How does a small, soluble protein grip a surface that is greasy in the middle and charged at the edge? This site on the UPF0102 protein DCG64_05895, from Alphaproteobacteria, centers on a helix of mostly nonpolar side chains, with arginines at one end and an aromatic-rich loop alongside. A binder has to cover the nonpolar surface without stranding charges away from water.

The target sequence is: MRPAQADRRQAERTGRIAELAALAWLVCMGHRFLARRYRAAGGEIDLVVRRGRVIIFCEVKYRRPAGHDGMPSPAQQRRICNAAREFIARHHISPDLECRFDLIRISPFTWRESLPLQHLRDAWWCDPA

The starting minibinder, 71 residues long, is: MEEEFSEESEELLERLVDMMAEFEGFKGEERKEMAEIFKYLFSGFRLSKEDLKRAYDFYEEELEEYLEEEE

Here is the predicted structure of the unmutated complex.
């Protein structure tokens, strides 16, 4: 019981650290920061950035060795999509800009892999309706 | 570690980690974990001093402002 609670707190802190690392990485790679942990009525987005004429809504996952691939579940994707729609409306994002949904995986426990950070561009899409 | 990660880049990365940890309230073990993750990730990608400075400047000015606004 208590070990499960302690593990959850550790995972949350490591997840926050991974989000900060992903943000710094994206900025270093030429992305313009727009928002972090954007909260909307229907969901939350880990990071929102812009590259050129593309607004990018990012999910950041700390990869665990136990076989989770980091892809958000359909329910999580729906929540991210809802928050992205609110972000677009609230910030008056031009309809001429494209929107994209990316996944960033960070794998500290597999530090001998060739890429400890994997940026999967266009990892899922949202139904316009 | 990549051999082209300059001493100047390492210093900037440490400053970035320190500033981000202080802003987030990370101390002790949390800060050490953050430093390990950042060093591991960034040393493998040969980031320039200018890239690191851009991230540092963003955190010093823009992210703090955005976080306060969201609260």
């Amino acid at each position: 019981m208590r070990p499960a609670q302690a593990d959850r707190r550790q995972a949350e802190r490591t997840g926050r650290i991974a989000e900060l690392a992903a943000l710094a990485w994206l900025v270093c790679m030429g992305h313009r920061f727009l928002a972090r942990r954007y909260r909307a009525a229907g969901g939350e987005i880990d990071l929102v950035v812009r590259r050129g004429r593309v607004i990018i809504f990012c999910e950041v996952k700390y990869r665990r060795p136990a076989g989770h691939d980091g892809m958000p579940s359909p329910a999580q994707q729906r929540r991210i999509c809802n928050a992205a729609r609110e972000f677009i409306a609230r910030h008056h994002i031009s309809p001429d800009l494209e929107c994209r949904f990316d996944l960033i995986r960070i794998s500290p426990f597999t530090w001998r892999e060739s890429l400890p950070l994997q940026h999967l561009r266009d990892a899922w899409w949202c139904d316009p309706a | 570690m990549e051999e082209e990660f300059s001493e100047e880049s390492e210093e900037l990365l440490e400053r970035l980690v320190d500033m981000m940890a202080e802003f987030e309230g990370f101390k002790g073990e949390e800060r050490k974990e953050m430093a390990e993750i950042f060093k591991y990730l960034f040393s493998g990608f040969r980031l320039s001093k200018e890239d690191l400075k851009r991230a540092y400047d963003f955190y010093e000015e823009e992210l703090e402002e955005y976080l306060e606004e969201e609260e």

Nothing here has been measured: all structures and effects on binding are a model's predictions.

The binder's second helix lays M34, I37, F38 and F42 along the target helix, with its other helices and loops touching the flanks. Each candidate adds mutations to the best design so far, called the reference, and they carry forward only if the candidate beats it. Mutated residues always belong to the binder.

The first candidate combines E33→I and L47→F. E33 hydrogen-bonds to target T14 and touches target I17, while L47, in a loop, rests on target W25 and C28. With these mutations, predicted binding holds about level. Isoleucine keeps the I17 contact without the hydrogen bond, and phenylalanine also reaches target M29. The changes may offset each other, or both may matter little. Neither is kept.

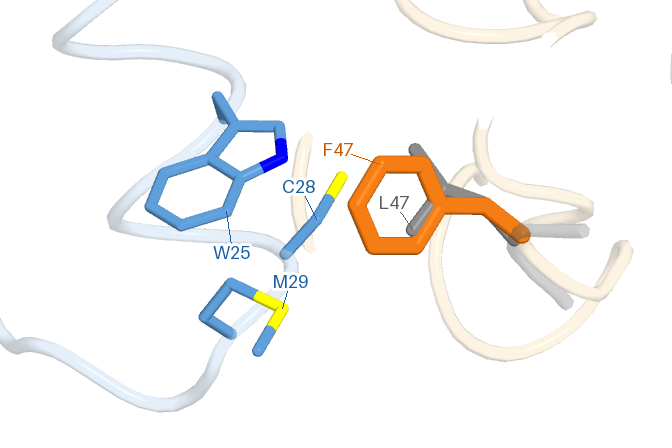
L47→F beside target W25, C28 and M29, with the old side chain gray, the new one orange and the target's residues blue. Only one of the repeated predictions is pictured each time, with dashes for its possible hydrogen bonds; the discussion ignores those that don't recur across predictions.

Next come F38→I and R54→Y. F38 sits against target L20 and A21, and R54, on the third helix, grazes target V27. The predicted effect on binding is negative, and the model cannot place the binder reliably. Isoleucine may fail to fill the space the ring occupied, though the tyrosine could also be responsible.

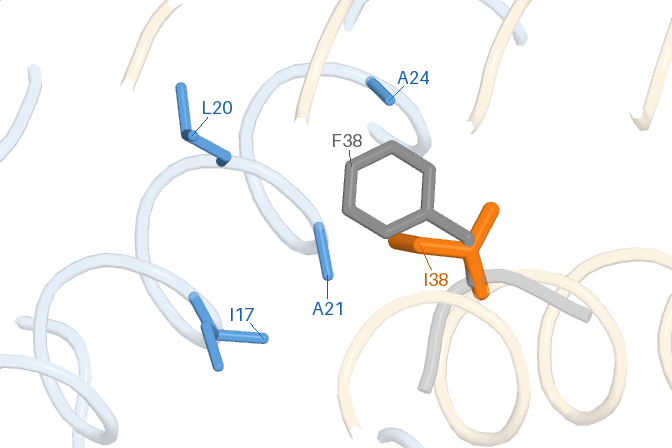
F38→I with target I17, L20, A21 and A24.

M34→Y, E36→M and F58→M arrive together. M34 covers target I17 and L20, nearby E36 has no lasting contact, and F58, on the third helix, meets target L23, V27 and F33. Predicted affinity declines from the reference, with no dependable pose to inspect. One possibility is that a rigid tyrosine crowds a spot that flexible methionine fits.

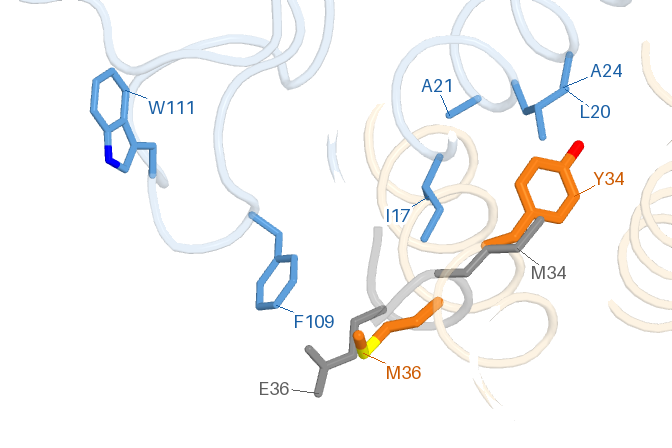
M34→Y and E36→M with target I17, L20, A21, A24, F109 and W111.

Another candidate makes M34→D, L41→I and L47→N. M34 and L47 cover opposite ends of the target helix's nonpolar stretch, while L41, on the second helix, nestles against target I106, P116 and L117. Modelling suggests poorer binding and yields no convincing complex. Polar groups are costly to bury, so aspartate and asparagine are the likelier culprits.

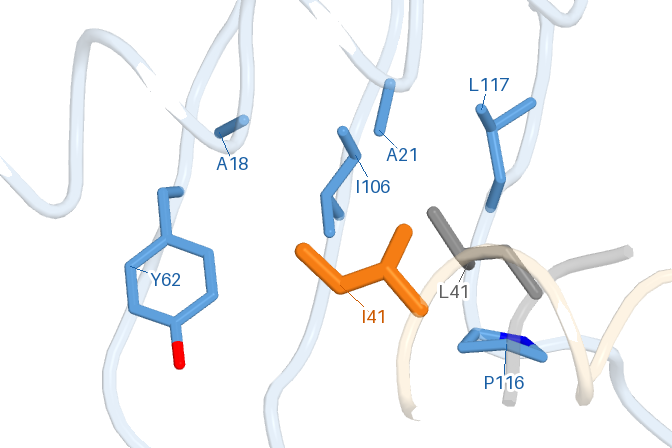
L41→I among target A18, A21, Y62, I106, P116 and L117.

Now consider M20→Y with R54→W. M20, on the first helix, leans on target L20, and R54 lies at the rim by target V27. For this pair, predicted binding worsens and the binder's placement becomes uncertain. Either bulky ring might be hard to accommodate.

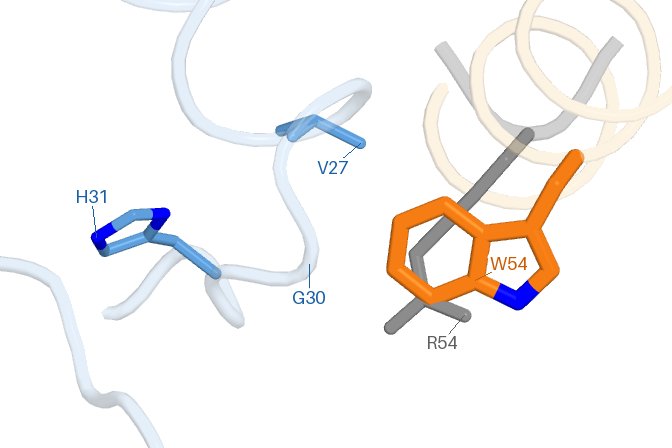
R54→W near target V27, G30 and H31.

M20→E and Y66→H alter that same contact with target L20 and a third-helix contact with target F33. Their computed effect on binding is negative, and no clear pose emerges. A carboxylate facing leucine would plausibly give up water and get little back, although the histidine's share is unknown.

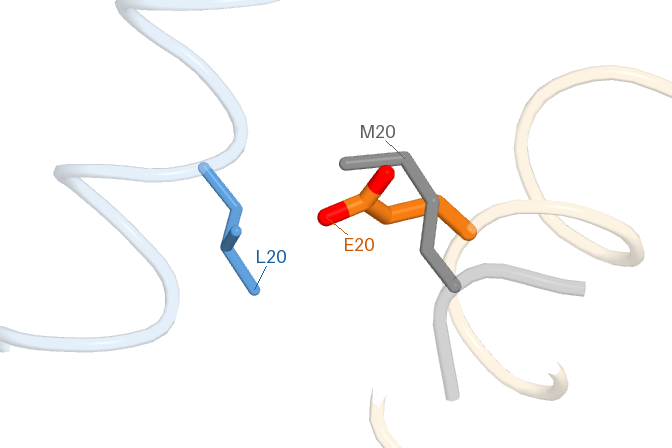
M20→E beside target L20.

The next candidate carries F26→V, E33→F and F45→L. In the loops, F26 lies on target R16 and I17, and F45 on target W25, L115 and P116. E33 hydrogen-bonds to target T14. Predicted affinity stays close to the reference, which remains in place. Valine only brushes target R16 and leucine retains just target W25, but the new phenylalanine spreads over target T14, I17 and Y62. That added packing may compensate, or the loop rings may be dispensable.

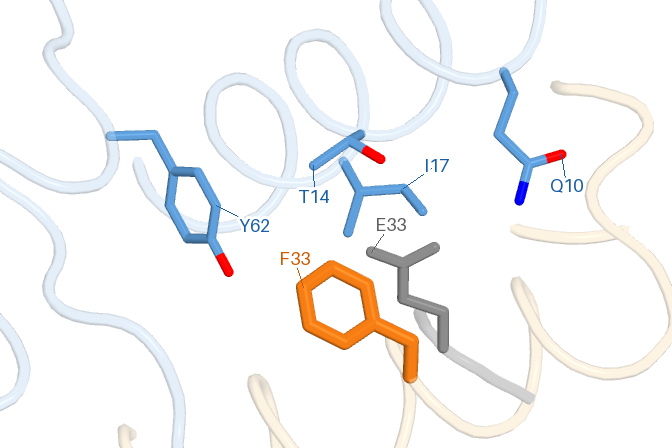
E33→F with target Q10, T14, I17 and Y62.

E24→Q and Y40→R both make the binder less negative. E24, on the first helix, forms salt bridges with target R16 and R36 and touches target L20. Y40, on the second, rests on target P116. The model suggests poorer binding, without a trustworthy pose. Neutral glutamine cannot form those salt bridges, which is a plausible cause, but this pair alone cannot establish it.

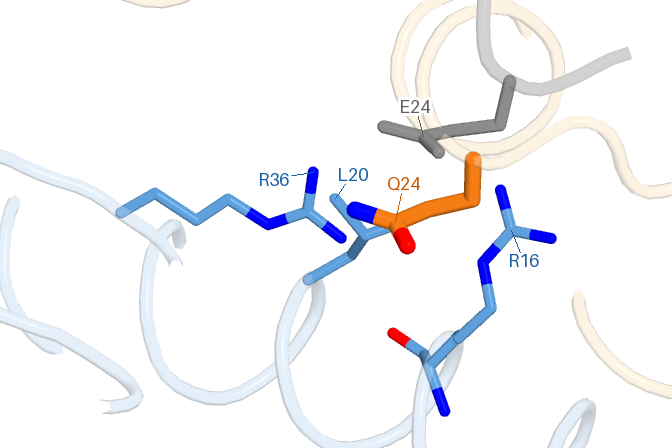
E24→Q, overlaid on the reference pose, with target R16, L20 and R36.

Then come E2→N, L47→F and F58→V. E2, near the chain's beginning, makes no regular contact. L47 touches target W25 and C28, and F58 touches target L23, V27 and F33. With this trio, predicted binding improves greatly, and the candidate becomes the reference.

N2 still has no steady partner. F47 adds target M29, while the smaller V58 keeps target V27 and F33 but gives up L23. Elsewhere, binder F42 gains target C28, binder E62 meets target F33 and forms a salt bridge with target R36, and binder F45 leaves target P116. Since L47→F brought no net gain alongside E33→I, the valine may be letting the third helix settle differently, but no mutation here is tested alone.

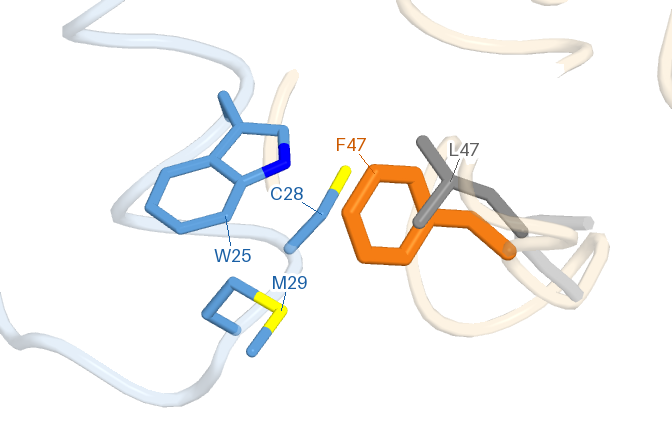
L47→F against target W25, C28 and M29.

On this new background, M34→L and Y40→R change the residues lying on target I17 and L20 and on target P116, respectively. The predicted effect on binding is positive, and both mutations join the reference.

L34 holds target I17 alone. R40 keeps target P116, adds target F109 and hydrogen-bonds to the backbone of target W111 and S114. Binder K32 and E33 also reach target F109, and E33 meets target Y62, while binder F45 leaves target W25. Arginine seems suited to this loop because its long stem can pack while its tip donates hydrogen bonds. Its presence here also points toward E24→Q as the earlier liability, though the background has changed.

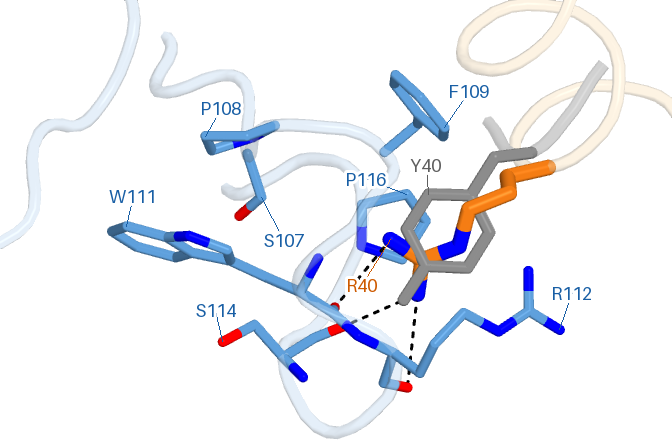
Y40→R beside the target loop, including F109, W111, S114 and P116.

K32→F and L52→Y follow. K32, on the second helix, lies against target F109, and L52, on the third, skims target C28. Predicted affinity falls below the reference. Both rings merely keep the old contacts. Binder F45 regains target W25, but binder E33, I37 and R46 lose their packing against target Y62, I106 and W25, respectively. The extra bulk may disturb the fit elsewhere.

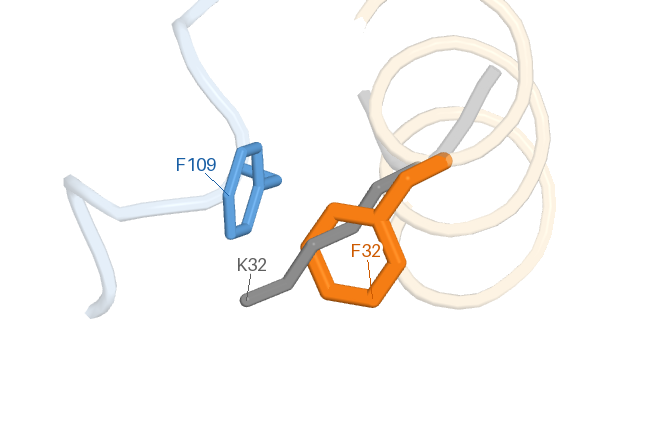
K32→F next to target F109.

M20→L and Y59→E change residues on the first and third helices that both touch target L20. Modelling suggests much poorer binding, and finds no reliable arrangement. Methionine to leucine is a conservative swap, so suspicion falls mainly on trading an aromatic ring for a charge beside nonpolar surface.

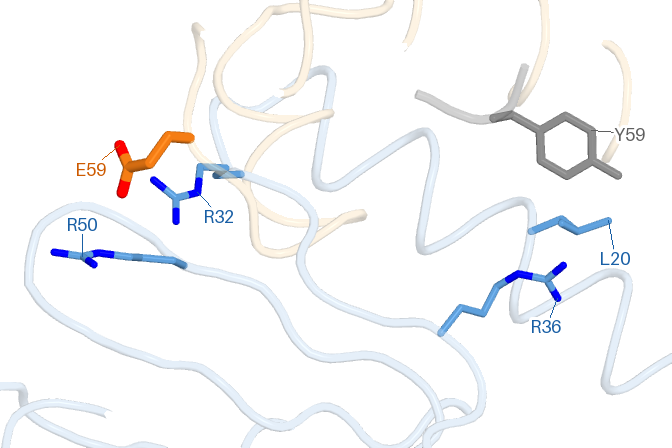
Y59→E, overlaid on the reference pose, with target L20, R32, R36 and R50.

The next set is E33→Q, F47→W and R54→I. E33 now touches target I17, Y62 and F109 and hydrogen-bonds to that tyrosine. F47 covers target W25, C28 and M29, and R54 hydrogen-bonds to the backbone of target V27. Under these mutations, predicted binding worsens sharply, leaving the pose unresolved. Isoleucine cannot replace arginine's side-chain hydrogen bond, and tryptophan may be too large, but the causes cannot be separated.

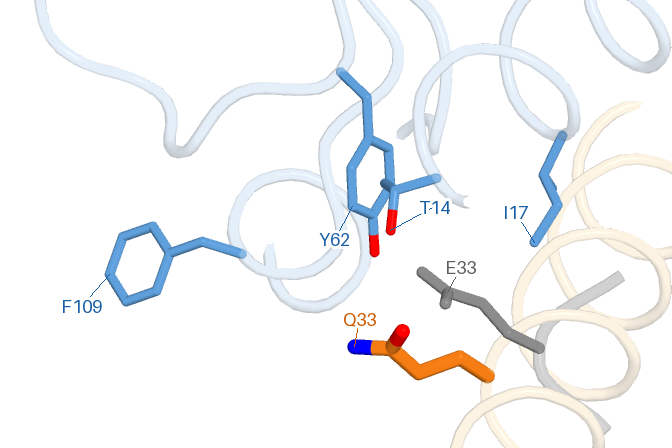
E33→Q with target T14, I17, Y62 and F109.

E24→Y and E33→I replace two glutamates, one paired with target R16 and R36, the other bonded to target Y62. The computed effect on binding is strongly negative, with no credible placement. E33→I appeared tolerable in the starting design, which implicates the loss of E24, although E33 has since acquired new partners.

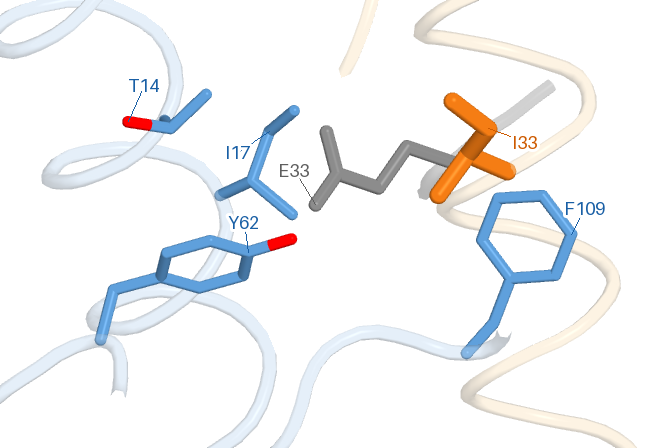
E33→I, overlaid on the reference pose, with target T14, I17, Y62 and F109.

E33→K reverses the charge beside target I17, Y62 and F109, and its companion Y59→L replaces the ring on target L20. Predicted affinity drops far below the reference. K33 finds no stable partner, while L59 touches target L20, L23 and A24. The binder shifts and gains some packing on target I17 and P108, but its E24 loses the salt bridge to target R36 and a backbone hydrogen bond with target R16, and its F26 leaves that same R16. The new nonpolar contacts apparently do not repay the disrupted polar ones.

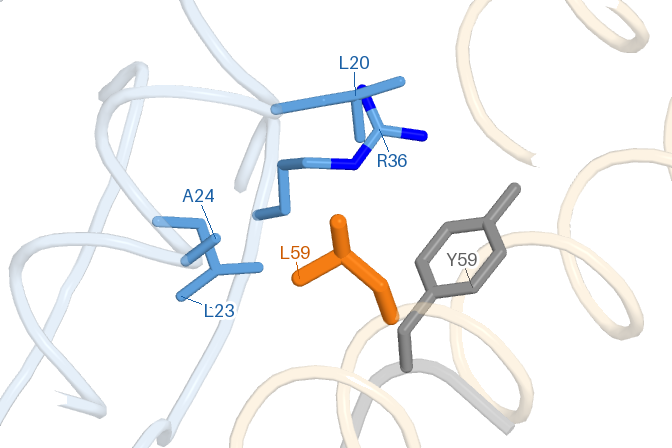
Y59→L with target L20, L23, A24 and R36.

Another pair is L16→K and L34→V. L16, on the first helix, just reaches target A24, and L34 rests on target I17. The model suggests far poorer binding and cannot settle on a pose. Valine may be too short, or lysine may upset the nonpolar packing around the first helix.

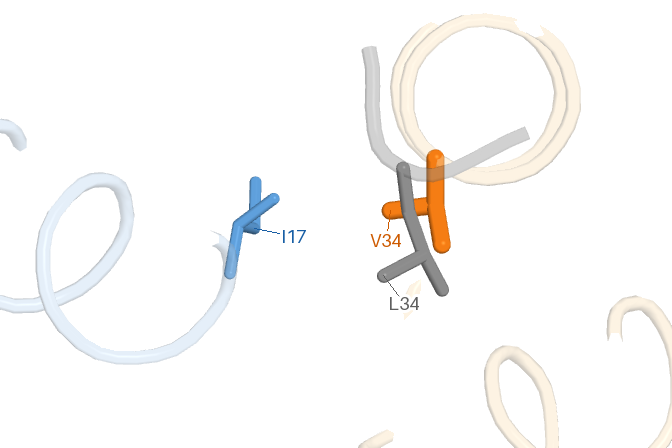
L34→V beside target I17.

L16→E, E24→K and A55→M change the light contact with target A24, the salt bridges to target R16 and R36, and a third-helix alanine tucked against target A24 and V27. With these three, predicted binding worsens greatly, and no well-defined complex results. Lysine would be expected to repel the arginines, while the added charge at 16 or bulk at 55 could also contribute.

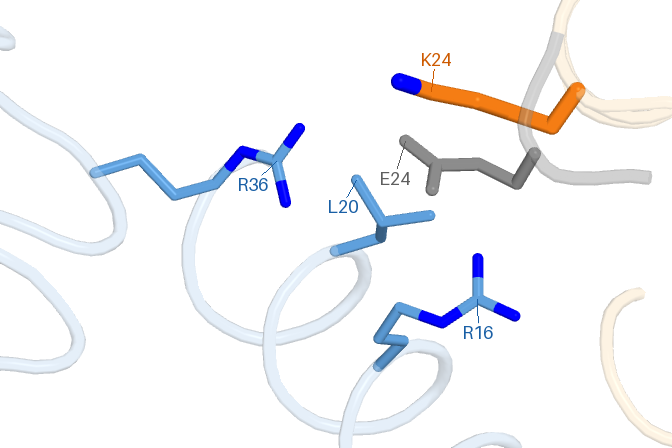
E24→K, overlaid on the reference pose, with target R16, L20 and R36.

M20→L appears again, now with L63→I. M20 touches target L20, whereas L63, on the third helix, has no consistent target contact. The predicted effect on binding is positive, and both mutations are kept. The binder's new L20 still meets the target's L20, and I63 stays out of steady contact. Binder Y59 gains target L23 and a hydrogen bond to the backbone of target L20, and binder R54 adds one to the backbone of target C28. Subtle repacking may be positioning the third helix better. The result also supports Y59→E as the trouble in the earlier pairing.

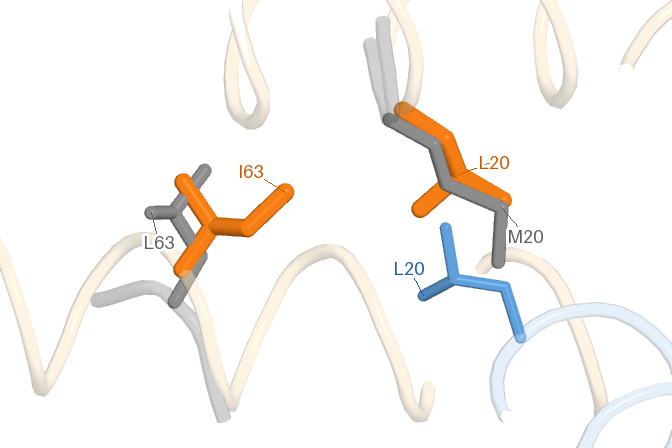
M20→L and L63→I with target L20.

That candidate is the best overall, with far better predicted binding than the start and a confidently modelled interface. It carries E2→N, M20→L, M34→L, Y40→R, L47→F, F58→V and L63→I.

Its sequence is: MNEEFSEESEELLERLVDMLAEFEGFKGEERKELAEIFKRLFSGFRFSKEDLKRAYDVYEEEIEEYLEEEE

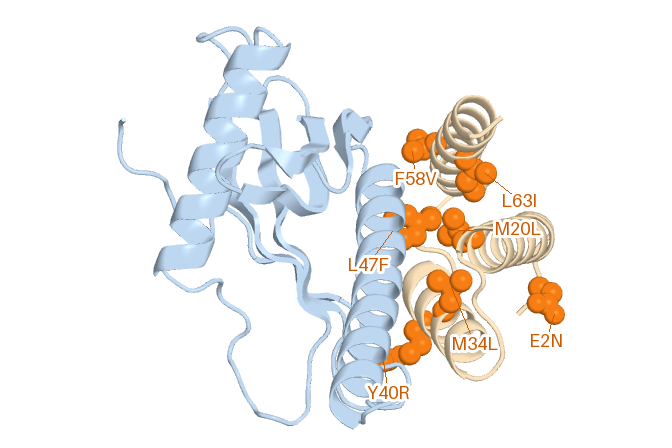
The final complex, with the target pale blue, the binder pale orange and side chains that differ from the start as orange spheres.

What the predictions favor for this target is a closely fitted nonpolar face with specific polar partners around it. Leucines at binder positions 20 and 34 cover the patch at target I17 and L20. Binder F38, L41, F42 and F47 continue that surface toward target W25 and M29, with compact A55 and V58 against target V27.

At the edges, the favored binder has a glutamate at 24 for target R16, an arginine at 40 for the target loop's backbone, and R54 and Y59 to hydrogen-bond to the target helix's backbone. Binder position 33 accepts nonpolar residues early on, but glutamate looks safer once it bonds to target Y62.

The predictions argue against removing the negative charge at 24, replacing the tyrosine at 59, putting charges into the nonpolar face, or adding large rings at 20, 34 or 54. Because the mutations always come in groups, these preferences for individual positions remain inferences.